# Stepwise replacements in a minibinder against Prp

The target was the ribosomal processing cysteine protease Prp from *Leptonema illini*.

Target sequence: MIEISLRSDSEGRLTELQATGHAGLAVKGNDILCAAVSALLENLAAGLSEVVKAAEVRRDGDELRILIRPEAATELLCGTTLLTLKRLQSQHPDRIRITIQPELS

Starting binder sequence: MTKKEKLSILLEALKKMPDDATTEEVKKVVRDWQKEVGVKFSDSMLEIFAGGKDGKKHSVDMVEEMIERVNN

Folding the sequences together gives this model.
Amino acid sequence: MIEISLRSDSEGRLTELQATGHAGLAVKGNDILCAAVSALLENLAAGLSEVVKAAEVRRDGDELRILIRPEAATELLCGTTLLTLKRLQSQHPDRIRITIQPELS
Amino acid sequence: MTKKEKLSILLEALKKMPDDATTEEVKKVVRDWQKEVGVKFSDSMLEIFAGGKDGKKHSVDMVEEMIERVNN
């Protein structure tokens, strides 16, 4: 099971992405879905941290965590990636779980 | 109104929708709820929230998970 958890600020902008079950050893063998998700997440992490320079990337074992300082460019990059991840989740609902933890108060 | 109460309102509204509700119909219900309880989602987050291929089931499952994670 690939799990993706999203946090947002009071304006609804993405401030954190946490992912498990997709990276490293999860790509072994013939698991094409894990490879696709890992490529999307690595592309986002690099774009946010190295190109936009508005995120910190942390890796610990099977966990990827991206801490995002939201701005227009981060929202654009996140938007394209989340759209694709949502499409994959819709095609593989038994393999991918996406949740949101919004700021509600 | 508590976070759990706000999410419970959304959950009930989503459960009342037809099983074949479109993504745009789900988005409208979420947008109306946002106005009612004063919650904001960016366009990116709203797109993730909406149904898609598995219909409203994803939206319902996600709101149930959000309720379980609320520390009230």

All structures and effects on binding described here were computed by prediction, and none was measured in the laboratory.

## Step 1: A50M

A50M, in binder helix 3, came out behind the starting sequence in the prediction. The backbone of Ala50 had hydrogen-bonded to target Lys86. Methionine could in principle keep that bond, but the variant had no reliable binding pose, so the cause remained unclear.

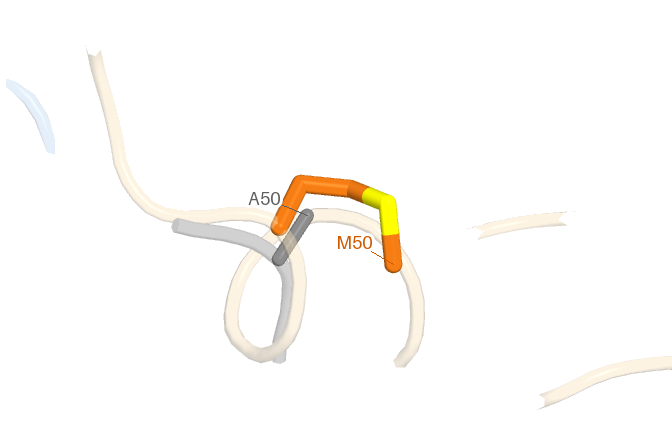
A50M, with the old side chain in gray and the new one in orange; target residues, blue in the close-ups, lie too far away to appear here. Dashes in these pictures mark polar contacts in a single prediction; only those that persist from model to model count as bonds in the text.

## Step 2: I48A

I48A was expected to enhance affinity and became the parent sequence for further replacements. Ile48, in helix 3, had rested against target Leu82, Ile98 and Ile100. Ala48 retained Leu82 and added a backbone hydrogen bond to target Lys86. Binder Ser42 also reached target Arg13, and binder Ser44 formed hydrogen bonds with target Glu75. The smaller side chain may have let the helix settle more favorably.

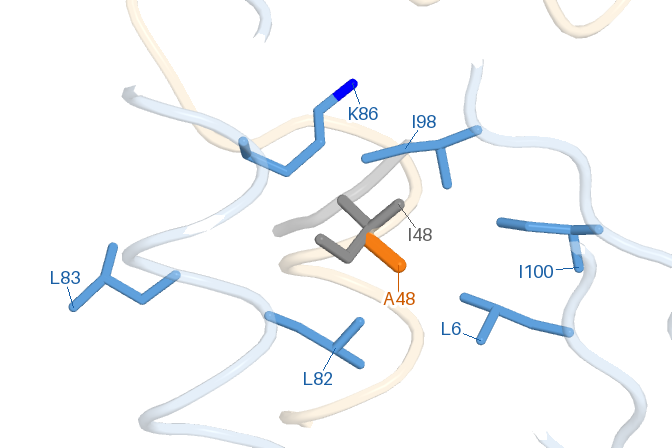
I48A with target Leu82, Lys86, Ile98 and Ile100.

## Step 3: M45I

M45I gave a predicted loss and was discarded. Met45, in helix 3, had lain against target Ser8, Leu14 and Ile100, whereas the variant could not be placed with confidence. Isoleucine is also hydrophobic, but its shorter, branched shape may have fitted less well.

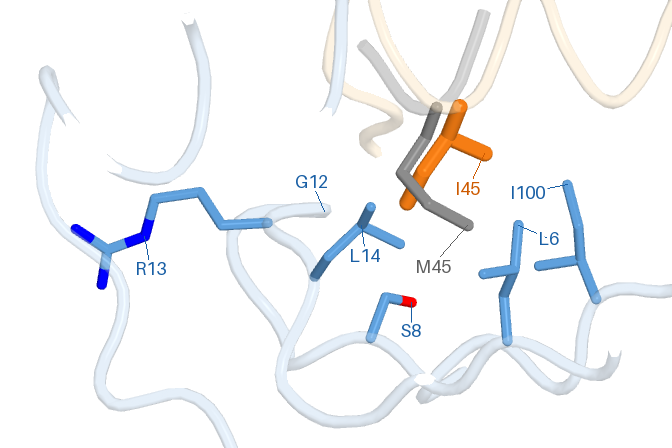
M45I among target Ser8, Leu14 and Ile100.

## Step 4: E65D

E65D left predicted affinity essentially unchanged and was not adopted. In helix 4, Glu65 had only grazed target Arg97, while Asp65 formed a salt bridge with it. This exposed charge pair apparently added little.

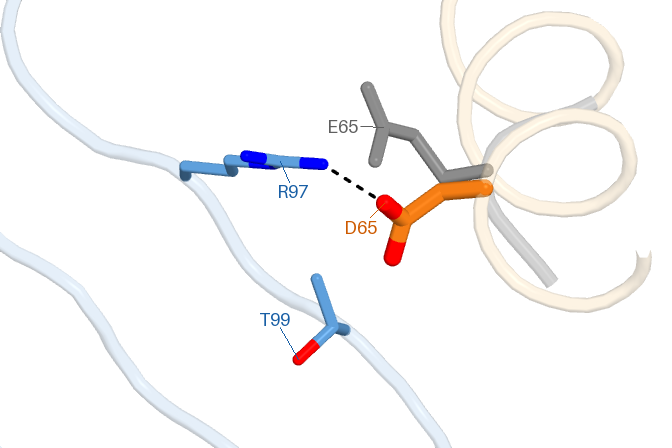
E65D beside target Arg97 and Thr99.

## Step 5: L7E/M45F

L7E/M45F was expected to reduce affinity sharply and was rejected. Leu7, in helix 1, had contacted target Leu104, and Met45 had met target Ser8, Leu14 and Ile100. No dependable pose emerged. Either a charge beside Leu104 or a rigid ring at position 45 could have been responsible.

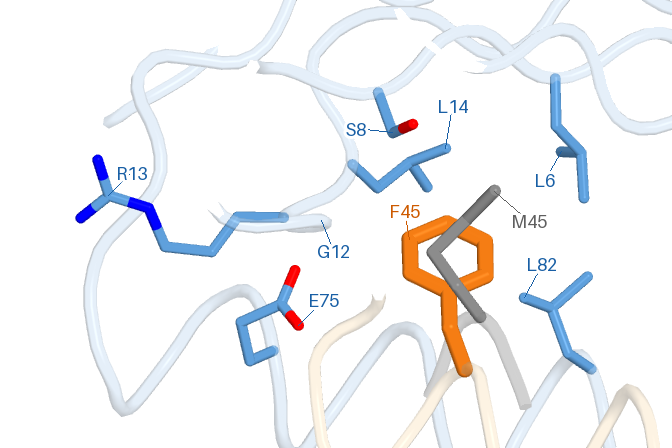
M45F with target Leu6, Ser8, Leu14 and Leu82.

## Step 6: K40L/M66E

K40L/M66E fell far behind the parent sequence in the prediction. Binder Lys40, in a loop, had formed a salt bridge with target Glu11, and Met66, in helix 4, had leaned on target Pro102. The replacements removed the bridging charge and made a nonpolar contact residue acidic. The resulting pose was uncertain, and their effects could not be separated.

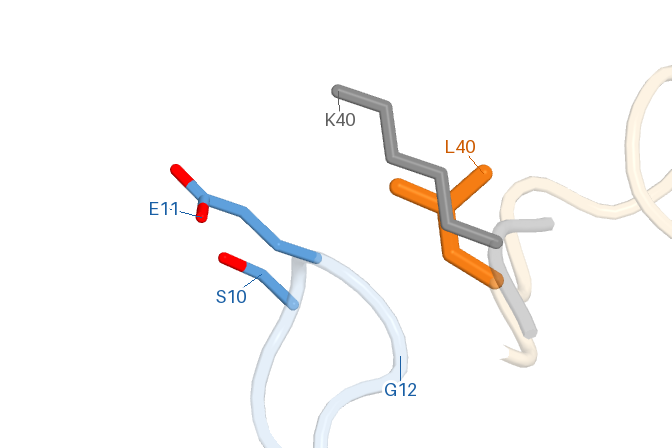
K40L near target Ser10, Glu11 and Gly12.

## Step 7: S42I

S42I produced a large predicted loss, leaving the parent sequence in place. Binder Ser42, in the same loop, had hydrogen-bonded to target Glu75 and the Gly12 backbone and touched target Arg13. The variant lacked a credible pose, possibly because isoleucine crowded this close approach between backbones.

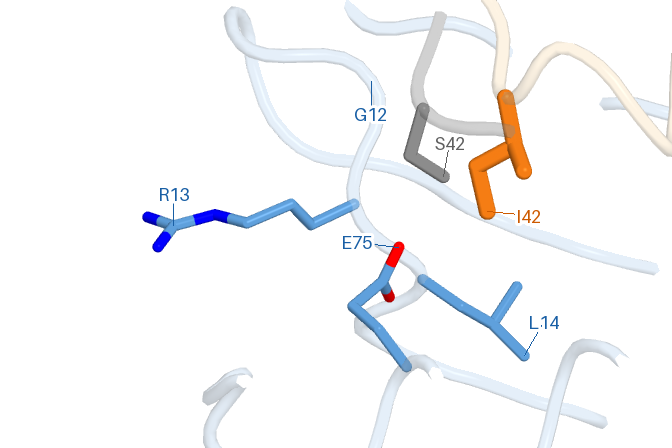
S42I with target Gly12, Arg13 and Glu75.

## Step 8: K40I/F49M

K40I/F49M came out behind in the prediction and was not kept. Ile40 still touched target Glu11 but could not form the salt bridge. Met49, in helix 3, contacted target Ile100 as Phe49 had. Binder Phe41 shifted from target Pro102 to Leu104, binder Val70 reached Pro102, and binder Lys6 lost a hydrogen bond to the Leu104 backbone. The missing salt bridge was a plausible but unisolated cause.

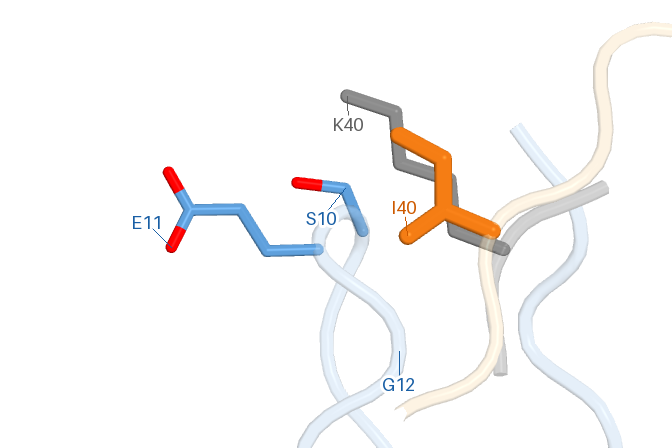
K40I beside target Ser10, Glu11 and Gly12.

## Step 9: F41M/F49I

F41M/F49I yielded a predicted gain, and both replacements were carried forward. Loop residue Phe41 had contacted target Pro102, whereas Met41 only brushed target Glu11 and Gly12. Ile49 preserved the contact with target Ile100. Binder His58 reached target Gln89, and binder Arg69 hydrogen-bonded to target Gln101. Binder Ser44 now used its own backbone to bond to target Glu75, while bonds to the target backbone from Ser44 and binder Lys6 disappeared. Removing aromatic bulk may have eased the fit, though neither replacement was tested alone.

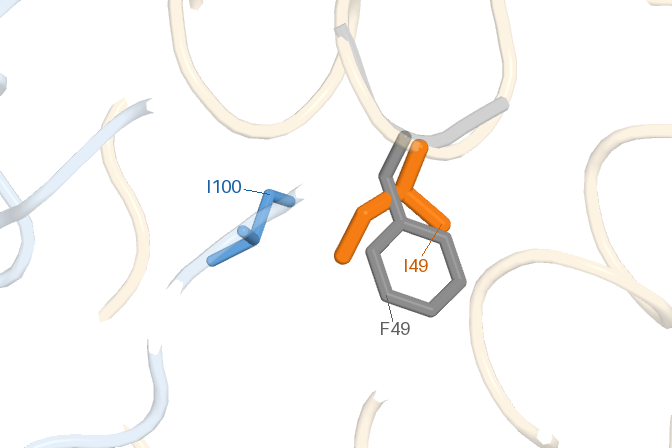
F49I next to target Ile100.

## Step 10: S42G

S42G came out ahead in the prediction and entered the parent sequence. Gly42 kept the backbone-to-backbone hydrogen bond with target Gly12 but gave up serine's other contacts. The backbone of binder Asp43 now bonded to target Glu75, and binder Glu47 reached target Gly79. Binder Met45, Lys53 and His58 lost interactions with target Leu14, Ser90 and Gln89, respectively. Together with S42I, this suggested that small size mattered more here than a hydroxyl group.

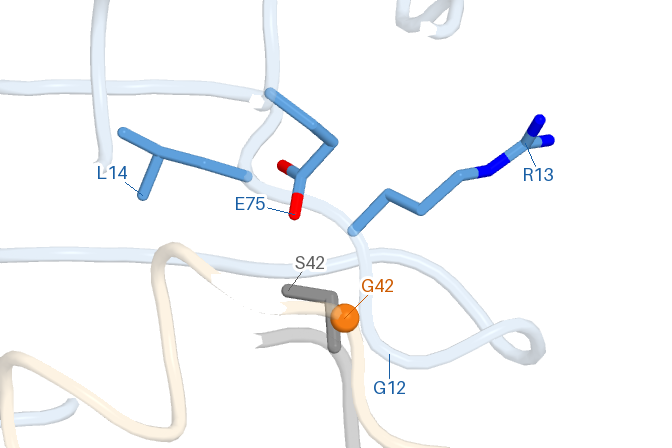
S42G with target Gly12, Arg13 and Glu75.

## Step 11: E65D

E65D, applied to the updated parent sequence, was neutral in the prediction and was again set aside. Both acids formed a salt bridge with target Arg97, and the shorter aspartate lost contact with target Thr99 at no evident cost.

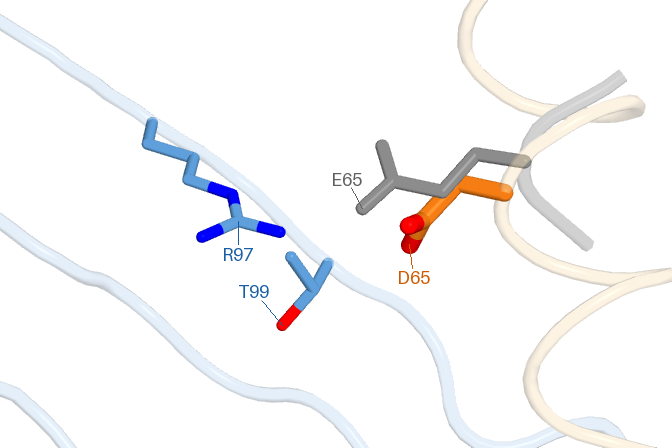
E65D with target Arg97 and Thr99.

## Step 12: M45Q

M45Q was expected to reduce affinity greatly and was dropped. Met45 had rested on target Ile100, and the variant's placement was unreliable. Glutamine has a similar length but ends in a polar amide. Alongside the isoleucine and phenylalanine variants, this pointed to a need for both flexibility and hydrophobicity.

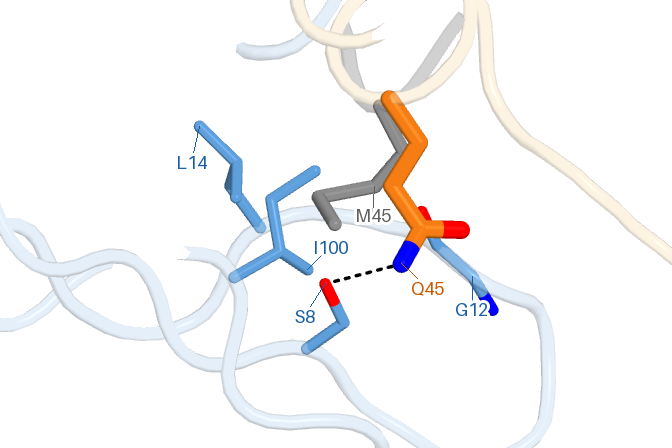
M45Q near target Ser8, Leu14 and Ile100.

## Step 13: E47D/N71Q

E47D/N71Q brought a large predicted loss and was rejected. Glu47, in helix 3, had lain along target Gly79, Leu82 and Leu83, while Asn71, in helix 4, had no persistent target contact. No clear pose was obtained. Aspartate offers less aliphatic surface to the leucines, making E47D the likelier cause, although it was not isolated.

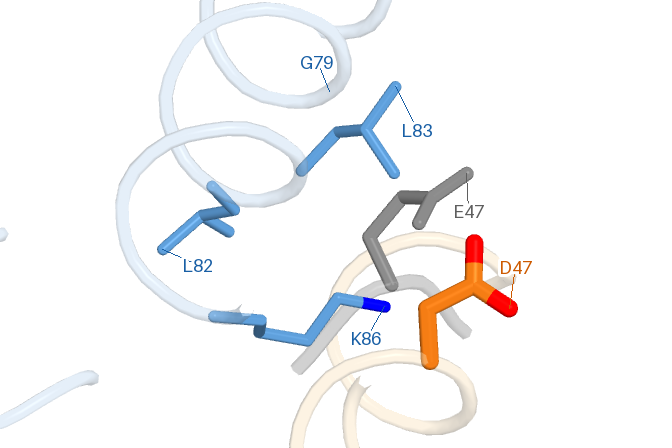
E47D beside target Gly79, Leu82 and Leu83.

## Step 14: K53Y/H58G

K53Y/H58G was expected to enhance affinity, and the pair joined the parent sequence. Loop residue Lys53 had touched target Ser90. Tyr53 spread across target Arg87, Ser90 and Gln91 and made a backbone hydrogen bond to Ser90, which binder Asp54 now contacted too. In helix 4, His58 had only skimmed target Lys86, and Gly58 made no lasting contact. The broad ring probably suited this polar helical surface, but a contribution from H58G could not be excluded.

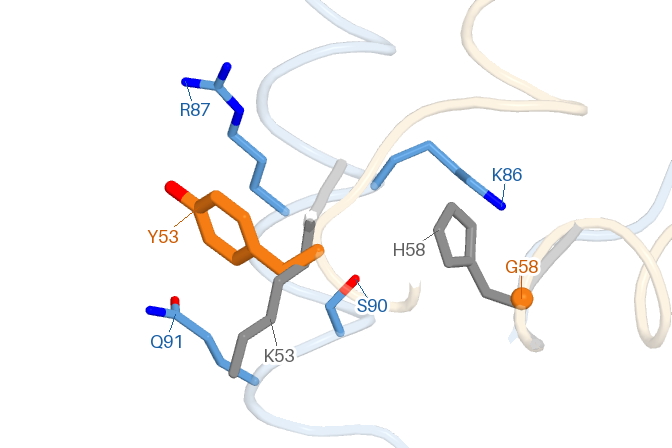
K53Y/H58G with target Lys86, Arg87, Ser90 and Gln91.

## Step 15: G38N/M41L/E65D

G38N/M41L/E65D moved ahead in the prediction, and all three replacements were retained. Binder loop position 38 stayed clear of the target, Leu41 brushed target Glu11 and Gly12 as Met41 had, and Asp65 kept the salt bridge to target Arg97. Binder Tyr53 lost its packing against target Ser90. These contacts did not explain the gain. Since E65D alone had been neutral, the loop replacements may have contributed.

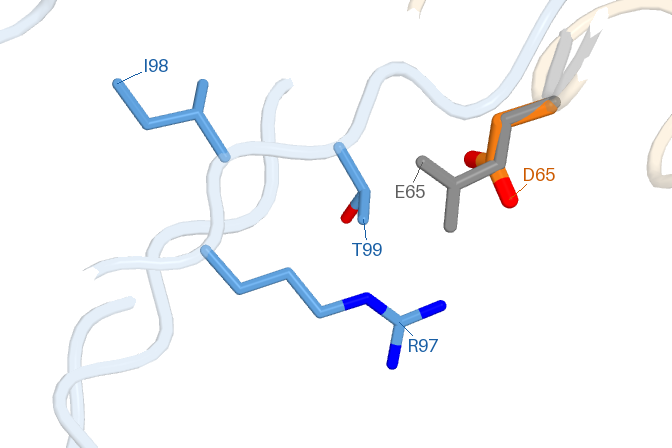
E65D near target Arg97, Ile98 and Thr99.

## Step 16: L41D/D54S

L41D/D54S led to a large predicted loss and was discarded. Leu41 had lightly touched target Glu11 and Gly12, and loop residue Asp54 had contacted target Ser90. The variant could not be positioned reliably. Repulsion between Asp41 and Glu11, weaker packing within the binder, or the change at position 54 could each have contributed.

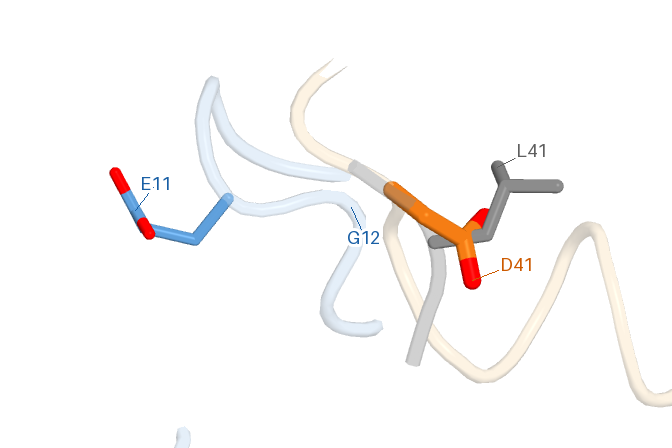
L41D, laid onto the parent sequence's pose, beside target Glu11 and Gly12.

## Step 17: K3V/E47D/D54E

K3V/E47D/D54E finished far behind in the prediction and was not adopted. Lys3, in helix 1, had contacted target Glu103 and Leu104 and hydrogen-bonded to the Glu103 backbone. Binder Glu47 had lain on target Leu82 and Leu83, and binder Asp54 on target Ser90. Without a trustworthy pose the cause stayed unresolved, although E47D had also accompanied the loss in step 13.

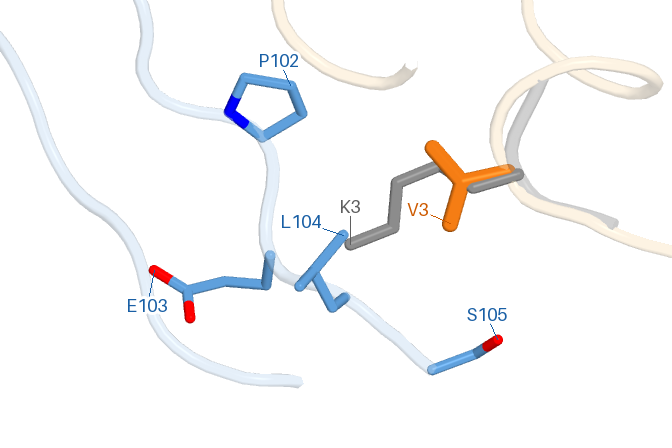
K3V, laid onto the parent sequence's pose, near target Pro102, Glu103, Leu104 and Ser105.

## Final sequence and target preferences

The best design overall came from step 15 and carried G38N/F41L/S42G/I48A/F49I/K53Y/H58G/E65D. It came out far ahead of the starting sequence in the prediction, with a confidently modelled interface.

Final binder sequence: MTKKEKLSILLEALKKMPDDATTEEVKKVVRDWQKEVNVKLGDSMLEAIAGGYDGKKGSVDMVEDMIERVNN

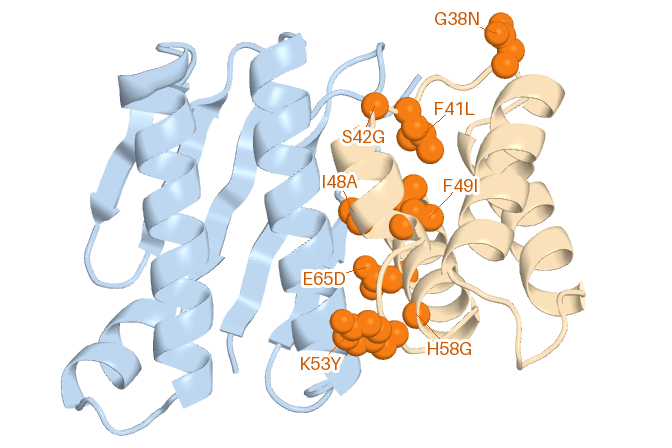
The final complex, with the target in pale blue, the binder in pale orange and side chains that differ from the start as orange spheres.

The predictions favored nonpolar coverage of target Ile100 and Pro102, supplied by binder Met45, Ala48, Ile49, Met62, Met66 and Val70. The clearest preferences, each isolated by single replacements, were flexible, hydrophobic methionine at 45, small alanine at 48 and glycine at 42, whose backbone paired with target Gly12.

Around this core, binder Asp43 and Ser44 hydrogen-bonded to target Glu75, and either acid at 65 could pair with target Arg97. Evidence from combined replacements favored Lys40 opposite target Glu11, an aliphatic residue at 41, the longer acid Glu47 along target Leu82 and Leu83, and aromatic Tyr53 against target Arg87 and Gln91.

The predictions argued against bulk at binder positions 42 and 48, methionine at 50, and branched or polar residues at 45. Less certainly, they disfavored an aromatic ring at 45, shortening Glu47, removing the lysines at 3 and 40, and placing acids at 7, 41 or 66.